# Fitting a nanobody to a GNAT acetyltransferase

An arginine in a loop between two helices is the landmark of this site, which lies on a GNAT family N-acetyltransferase from Cellulomonadaceae.

Target sequence: MSFAEYRPGRARDPLPVVVRAALPADVEALVAVQHAAGRTVDADALGRAIANPDRCVLLAEPRAAAGSTPADRAARGCPVLGWALTHHRTEPADDADPAPPGHYLGGVTVHPDHRRRGVAVALTDARMRWVAARPDHEGAVYYVVNPANRASIALHERWGFREVMRADRLAGVTFTGDVGILMRAEPR

Starting nanobody: QVQLQESGGGLVQAGGSLRLTCALSERFTKNDLLGWFRQPPGKEREFVASLSWNGDKTHYTDSVKGRFTISRDNAENTLYLQMNSLKTEDTAVYYCAAIDMRFIMFMDGFQYWGQGTQVTVSS

Computed backbone of the complex, before any changes:
């Protein structure tokens, strides 16, 4: 059960959103979005991810009035519509976990009140561009997914993701009840 | 394979207490964030509480702060939810869950789920 926040259905008008890098002051707002979505996340792990230059943690927020900065908005607690991250796997592939080292898209969480408004697409597009700007991307970006999550698979086709392999453990994730799929695209 | 097993649910009057127990398989380690979720009748599953493996970080949804306490017994490999001052709004199926903190790859909250235990709070 991964990527459950993307639920295809009747589209609504896209929100005018800005995607920006998360700041340390945003951590509690991101945790709150997770809780609203029936999930959680470790705040310390999230803070470390935000501080890690080898990772991208992005959030979507409403288009702000002129004159405000990201730091000002984080300090004031501007609404967060959704957020997403990347992770850089440096461990070599092996028989127990055949996922290669490289850049991976992590999860996307869209606040339940703002689903089907293009927030997940905006966050994923921004993460793909972030990976494309990395000097160490080696022509690849990955994600892992449960085969049952057809909505996630369909969403990611927009960026050319294709199945590369299946395994019961990929990139540190053990898939229960089924095998996981490793998906790969070229960064762009 | 059963990797998380909840128990301790039941029927209780408003104002009462229950303690939920989750037996953890030995596969869970210091790399895991542990938590409790609930699904009220007719509603989506919602976050209740989480606990870092070593017990030093906790988080609670606002509606249960001050009434519920999450904890873990290292020796018995057991996660608990102590629920005090119960309200009819606390009626739900309660699930324990675990997620690998190293990668936060699944933003649906948790990678492993128990089968749930029913808590019913009557007025």
């Amino acid at each position: 059960m991964s990527f459950a926040e993307y639920r295809p259905g009747r589209a609504r008008d896209p929100l005018p959103v800005v995607v920006r890098a998360a700041l340390p002051a945003d951590v509690e707002a991101l945790v709150a979005v997770q809780h609203a979505a029936g999930r959680t996340v470790d705040a310390d792990a999230l803070g470390r991810a935000i501080a890690n230059p080898d990772r991208c943690v992005l959030l979507a927020e409403p288009r702000a009035a002129a004159g405000s900065t990201p730091a000002d908005r984080a300090a004031r607690g501007c609404p967060v519509l959704g957020w997403a991250l990347t992770h850089h796997r440096t461990e070599p592939a092996d028989d127990a976990d055949p996922a290669p080292p490289g850049h991976y898209l992590g999860g996307v969480t869209v606040h339940p009140d703002h689903r089907r408004r293009g927030v997940a697409v905006a966050l994923t597009d921004a993460r793909m561009r972030w990976v494309a700007a990395r000097p160490d991307h080696e022509g690849a970006v990955y994600y892992v997914v449960n085969p049952a999550n057809r909505a996630s698979i369909a969403l990611h086709e927009r960026w050319g993701f294709r199945e590369v392999m299946r395994a019961d453990r990929l990139a540190g994730v053990t898939f229960t009840g089924d095998v996981g799929i490793l998906m790969r695209a070229e960064p762009r | 394979q059963v990797q998380l097993q909840e128990s301790g649910g039941g029927l209780v009057q408003a104002g009462g207490s229950l303690r939920l127990t989750c037996a953890l398989s030995e596969r869970f380690t210091k790399n895991d964030l542990l938590g409790w979720f609930r699904q009220p009748p007719g509603k989506e599953r919602e976050f209740v509480a989480s606990l870092s493996w070593n017990g030093d970080k906790t988080h609670y949804t606002d509606s249960v702060k001050g009434r519920f306490t999450i904890s873990r017994d290292n020796a018995e490999n057991t996660l608990y939810l102590q629920m005090n001052s119960l309200k009819t709004e606390d009626t739900a199926v309660y699930y324990c869950a675990a997620i690998d903190m190293r990668f936060i790859m699944f933003m649906d909250g948790f990678q492993y789920w128990g089968q749930g235990t029913q808590v019913t709070v009557s007025s």

Every structure and effect here comes from computer prediction, with nothing measured. Numbering runs sequentially along each chain, without an antibody scheme. Swaps are always in the nanobody, the residues they touch are the target's, and each trial is built on and compared with the current lead.

## The Arg39 loop and the neighboring helix

Trial 1 is Q111Y in CDR3, where the starting glutamine has no assignable contacts because the pose is uncertain. The variant outperforms in silico and becomes the current lead. Tyr111 rests against target Arg39 and hydrogen bonds to the Thr40 backbone, suggesting that a ring with a polar tip helps anchor this loop.

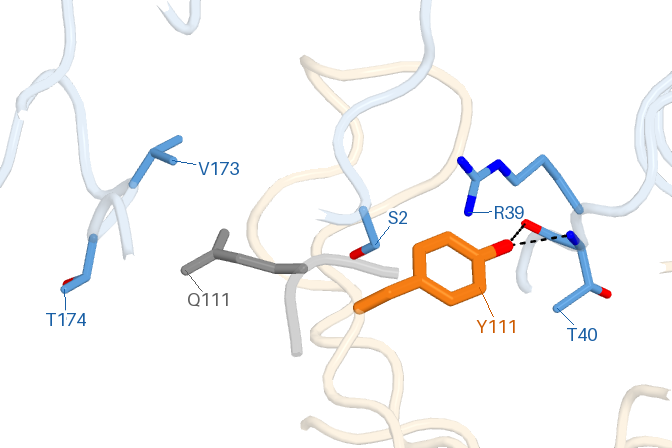
Q111Y near target Arg39 and Thr40, with the old side chain gray, the new one orange and the target's residues blue. Here and below, any dashes link polar atoms that lie close in one sampled model; the discussion ignores those that don't recur across predictions.

Trial 2 combines K57F+I104V+F110L. Lys57 in CDR2 forms a salt bridge with Asp44, while in CDR3 Ile104 touches Val41 and Ala45, and Phe110 touches Val173. This one is expected to be a weaker binder and is dropped. Phe57 only grazes Asp44, Val104 moves to Leu85 and the Gly107 backbone, and Leu110 has no stable partner. The lost charge pair is one plausible cost.

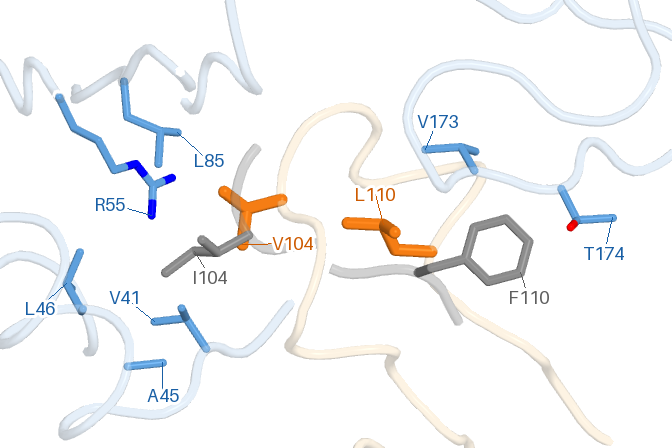
I104V and F110L with target Val41, Ala45, Leu85 and Val173.

Trial 3, F103Y+I104L+M107W, changes CDR3 residues that touch Gly172, the Val41/Ala45 pair and Gly107, respectively. It outperforms in silico, and all three swaps carry forward. Leu104 keeps Ala45, Tyr103 brushes His87, and Trp107 skims residues 4 to 6, Gly107 and Val108. Such light contacts do not explain the gain.

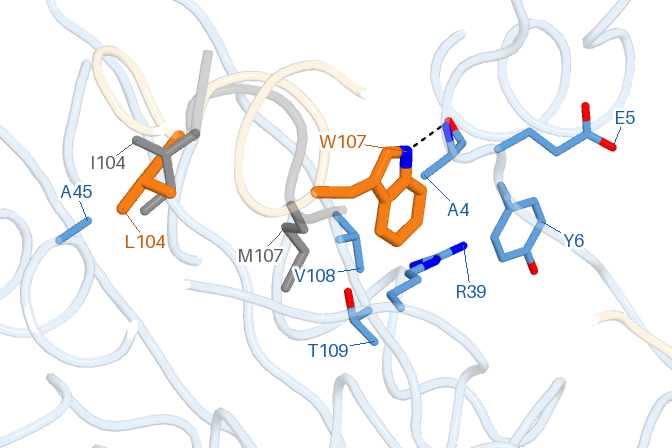
M107W and I104L with target Ala4, Glu5, Tyr6, Ala45 and Val108.

In trial 4, L33P+L104E replaces the CDR1 leucine lying on Val41 and Asp42 and the CDR3 leucine on Ala45. A much weaker binder is expected, so both leucines stay. No reliable pose remains. Proline may distort CDR1, and glutamate may put a charge in a greasy patch.

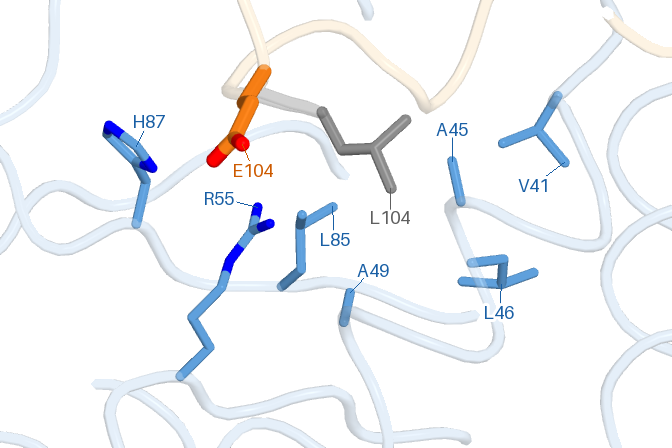
L104E with target Val41, Ala45, Leu46 and Leu85.

## The Val173 loop, the sheet and the helical edge

Trial 5, F106A+F110N, removes two CDR3 rings that both lean on Val173. The result outperforms in silico and takes over as the current lead. Ala106 lightly meets Arg39 and Gly107, Asn110 has no lasting contact, and binder Lys57 gains packing with Asp44. Shedding bulk may let CDR3 settle, though the contacts give little explanation.

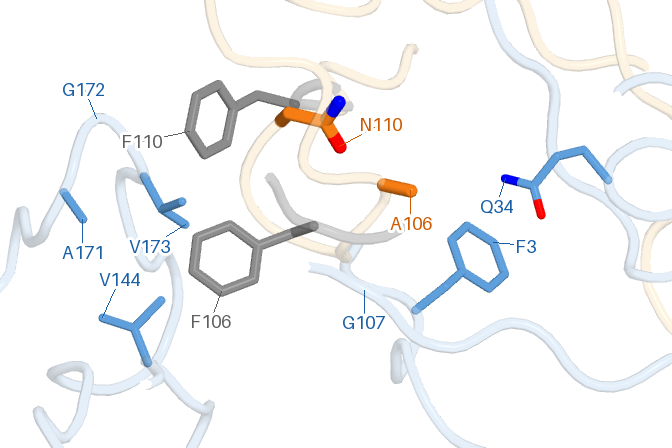
F106A and F110N with target Gly107, Val144 and Val173.

Trial 6 is L33V+K57Y+H59L. Leu33 covers residues 40 to 42, Lys57 pairs with Asp44, and His59 in CDR2 hydrogen bonds to Glu28 while touching Val31 and His35. The variant underperforms badly in silico and is discarded. Val33 hardly reaches the loop, Tyr57 moves to Ala43, and Leu59 keeps only His35. Losing polar links to two acidic residues probably adds to the thinner packing.

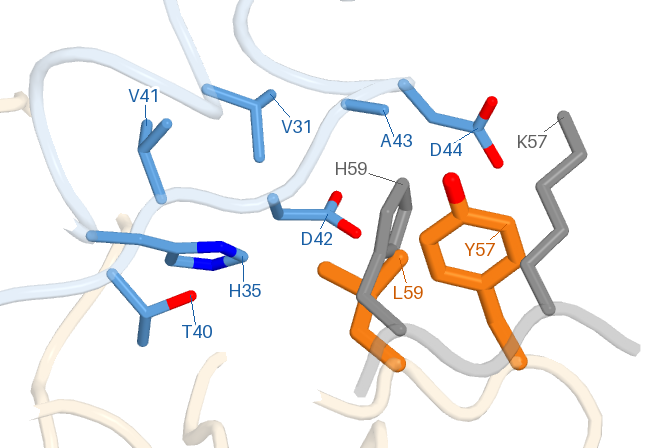
H59L and K57Y with target Val31, His35, Ala43 and Asp44.

Trial 7 makes A106L+G109D, where Ala106 grazes Arg39 and Gly107, and Gly109 grazes Val173 and Thr174. This design is expected to be a stronger binder, and both swaps are kept. In a shifted pose, Leu106 reaches Trp83, Asp109 hydrogen bonds to Asn146 and touches Phe175, and binder Trp107 gains Ala171. Either longer side chain could help by filling unused space.

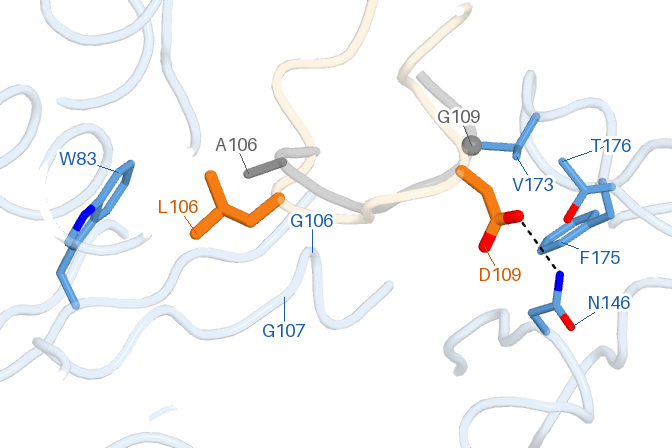
A106L and G109D with target Trp83, Asn146 and Phe175.

## Around Thr40, Arg55 and His87

Trial 8 pairs L33S+Y111F. Leu33 spans residues 40 to 42, and Tyr111 holds Arg39 and the Thr40 backbone. It underperforms in silico, leaving the current lead in place. Ser33 just brushes Asp42, and Phe111 keeps Arg39 but has no hydroxyl for the hydrogen bond. Both swaps appear to loosen the same loop.

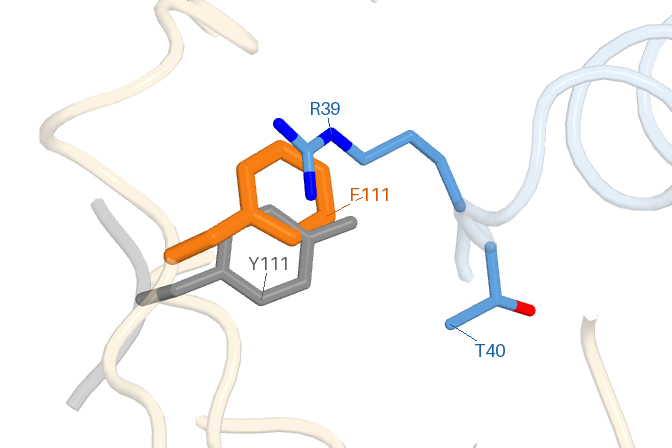
Y111F with target Arg39 and Thr40.

Trial 9 is Y103D+Y111H. Tyr103 lies against His87 and Gly172 and has a backbone hydrogen bond to Arg55, while Tyr111 sits at Arg39 and Thr40. The pair is expected to give a weaker binder and is set aside. His111 preserves both contacts, and Asp103 adds a hydrogen bond to His87 but loses Gly172. The pose shifts and binder Leu106 leaves Trp83, so rearrangement may outweigh the new bond.

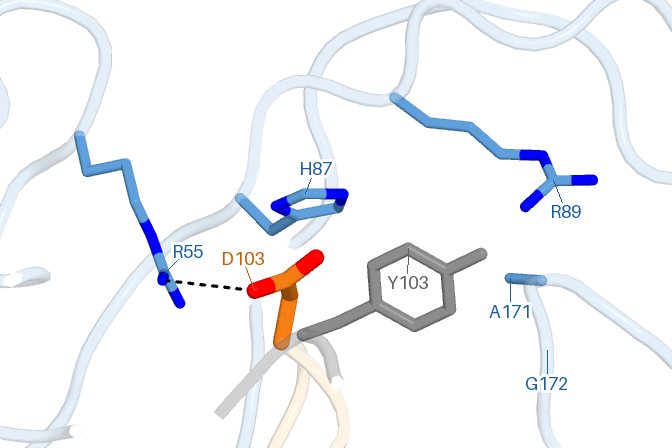
Y103D with target Arg55, His87 and Gly172.

Trial 10, K57S+Y103G+L104G, trims the Asp44 partner, the ring on His87 and Gly172, and the leucine now nestled among Ala45, Leu46 and Leu85. The trimmed design underperforms in silico and is not kept. Ser57 loses contact, and the glycines make only backbone hydrogen bonds, to His87 and Arg55. These apparently cannot replace the side-chain contacts.

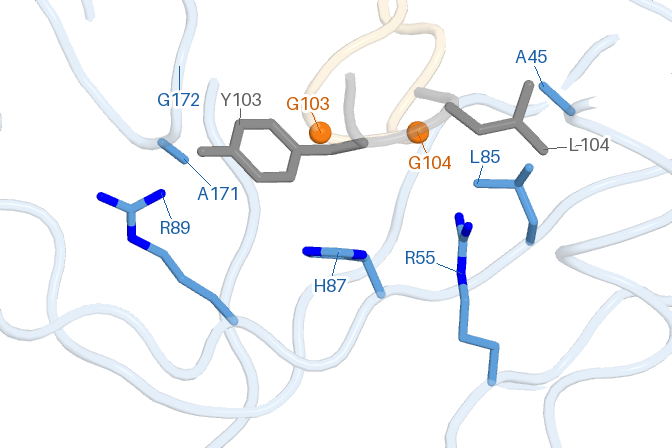
Y103G and L104G with target Ala45, Arg55, Leu85 and His87.

## The N-terminus and the Asn146 region

Trial 11 is R102F+D108F in CDR3. Arg102 sits near the like-charged Arg169, and Asp108 forms a salt bridge with Arg39. The variant is expected to be a far weaker binder and is rejected. The pose moves, leaving Phe102 without a steady partner and Phe108 on Ser2. Any relief from repulsion seems too small to offset the broken salt bridge.

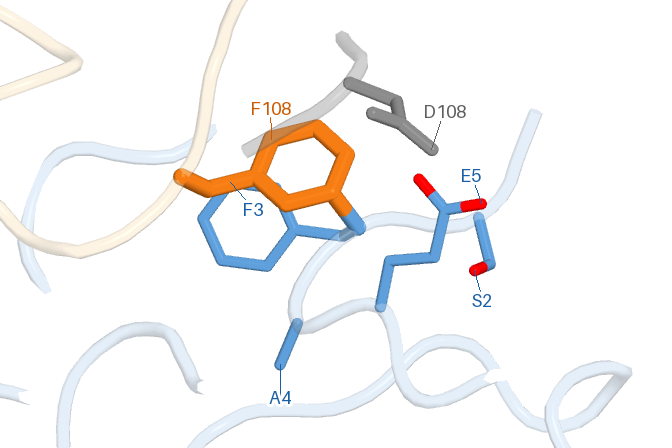
D108F near target residues 2 to 5, with the old binder laid onto the new pose.

In trial 12, Y103G+D109Y replaces the ring on His87 and Gly172 and the aspartate at Asn146 and Phe175. It underperforms in silico, so neither swap stays. Gly103 makes only backbone bonds, while Tyr109 spreads over Val145, Asn146, Val173 and Phe175 and hydrogen bonds to Asn149 and the Asn146 backbone. The missing ring at 103 could mask any benefit at 109.

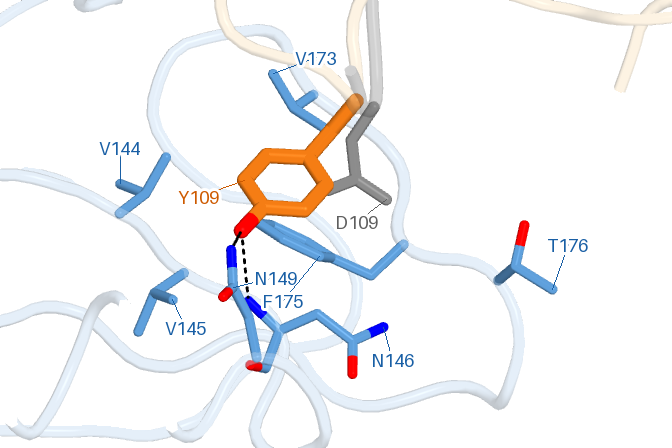
D109Y with target Val145, Asn146, Asn149, Val173 and Phe175.

Trial 13 brings S50T+R102Q+D109V. Ser50 in CDR2 skims Thr40, Arg102 is near Arg169, and Asp109 bonds to Asn146. A much weaker binder is expected, and the current lead stands. Thr50 presses on Thr40 as binder Leu33 loses it, Gln102 finds no partner, and Val109 touches Val173 and Phe175 without the hydrogen bond. Crowding and that lost bond are both suspects, as is removing Arg102.

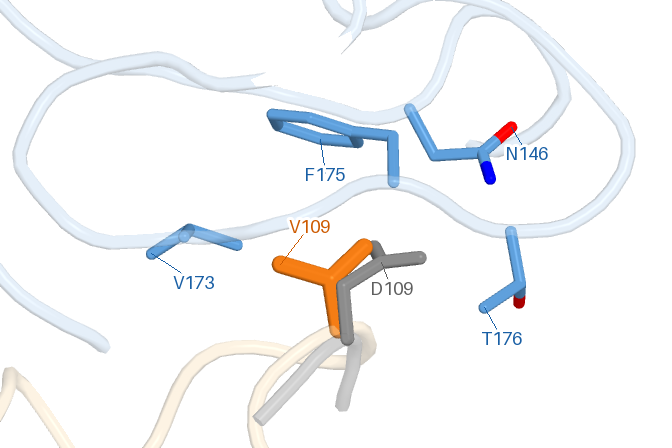
D109V with target Asn146, Val173 and Phe175.

Trial 14 is W107F+D109E. Trp107 contacts Gly106, Val144, Ala171 and Val173, and Asp109 contacts Asn146 and Phe175. The pair outperforms in silico and becomes the current lead. Phe107 trades Ala171 for Ser2, Glu109 keeps both partners and adds Val173, and binder Asp108 now engages Met1. A smaller ring and a longer acid may together seat CDR3 more snugly.

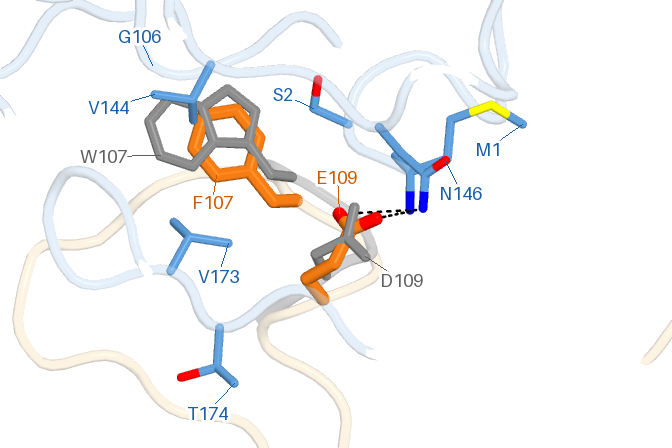
W107F and D109E with target Met1, Ser2, Val144, Asn146 and Val173.

## The strands and their flanking loops

Trial 15 makes N54S+L106S+E109D. Asn54 in CDR2 has no regular partner, Leu106 touches Trp83, Gly107 and Val108, and Glu109 reaches Asn146, Val173 and Phe175. It performs about the same in silico and is not adopted. Ser54 stays free, Ser106 makes only glancing contacts, and Asp109 keeps Asn146 and Phe175. Binder Leu104 trades Ala45 and Leu46 for Val41 and the Gly107 backbone, which may compensate.

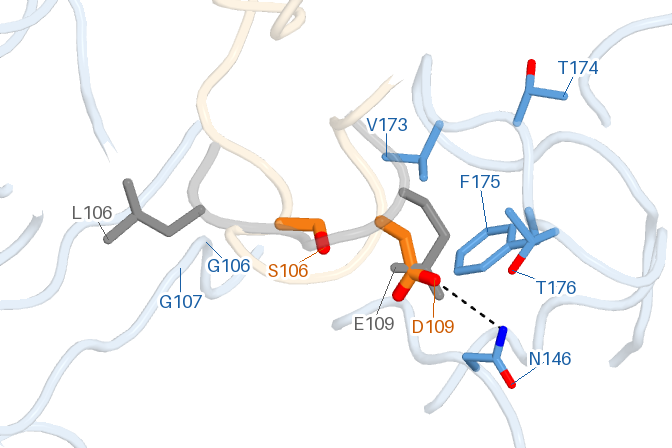
E109D and L106S with target Gly107, Asn146, Val173 and Phe175.

Trial 16 is S50G+D108E. Ser50 brushes His35 and Thr40, while Asp108 bridges to Arg39 and hydrogen bonds to the Met1 backbone. The variant is expected to be a weaker binder and is dropped. Neither new residue holds a contact, and binder His59 loses Glu28. Glutamate keeps the charge, so side-chain length may matter at 108, although the glycine could share the blame.

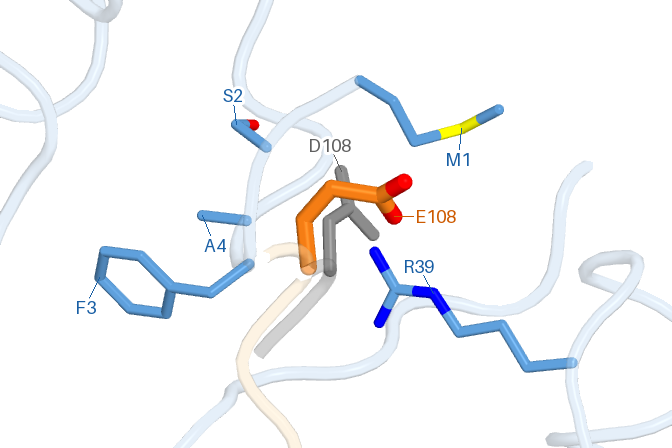
D108E with target Met1, Ser2 and Arg39.

Trial 17 combines L33R+L104T+F107Y. Leu33 covers residues 40 to 42, Leu104 meets Ala45, Leu46 and Leu85, and Phe107 meets Ser2, Gly106, Val144 and Val173. It underperforms by a wide margin in silico and is discarded. Arg33 gains a salt bridge with Asp42 and Tyr107 bonds to the backbone of target Leu105, but Arg33 loses Thr40 and Val41, and Thr104 loses both leucines. The new polar links seem not to repay the lost packing.

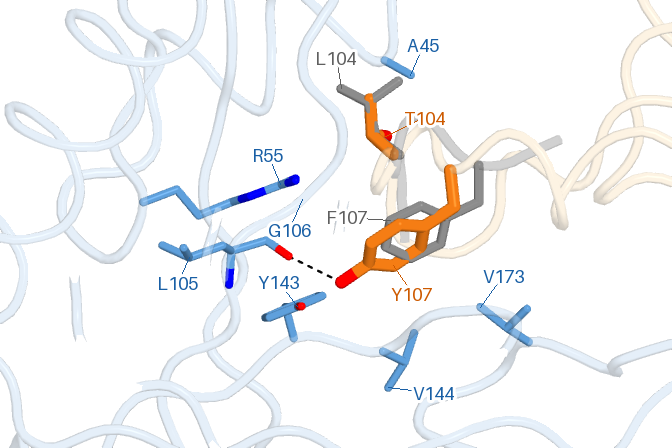
F107Y and L104T with target Ala45, Leu105, Gly106, Val144 and Val173.

## The assembled interface

The best design overall comes from trial 14 and carries F103Y+I104L+F106L+M107F+G109E+F110N+Q111Y, all in CDR3. Its modelled interface is confident, and it is expected to be a far stronger binder than the start.

Final sequence: QVQLQESGGGLVQAGGSLRLTCALSERFTKNDLLGWFRQPPGKEREFVASLSWNGDKTHYTDSVKGRFTISRDNAENTLYLQMNSLKTEDTAVYYCAAIDMRYLMLFDENYYWGQGTQVTVSS

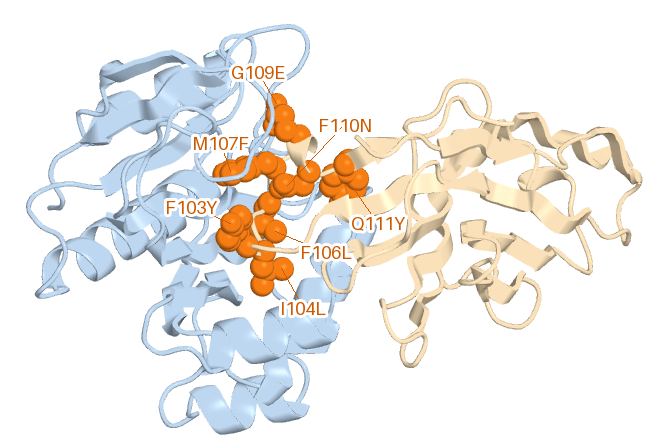
The final complex, with the target pale blue, the binder pale orange and side chains that differ from the start as orange spheres.

## What the predictions favor

At the target's Arg39 loop, the predictions favor binder Tyr111, the only swap tested alone, along with a short acid at 108 and leucine at 33. Framework Phe37 and Phe47 add packing there. Along the helices, they favor Lys57 opposite target Asp44 and His59 opposite Glu28.

The rest of CDR3 suits an aromatic ring at 103 against target His87, leucine at 104 among Ala45, Leu46 and Leu85, phenylalanine at 107 on Val144 and Val173, and an acid at 109 for Asn146. Position 106 looks more tolerant, and 110 needs no direct contact.

The predictions argue against small or polar replacements for binder Leu33 and Leu104, and against giving up the salt bridges at 57 and 108. Both variants lacking Arg102 also fare much worse, despite its like-charged neighbor. Because these swaps all come in combinations, each individual preference remains an inference.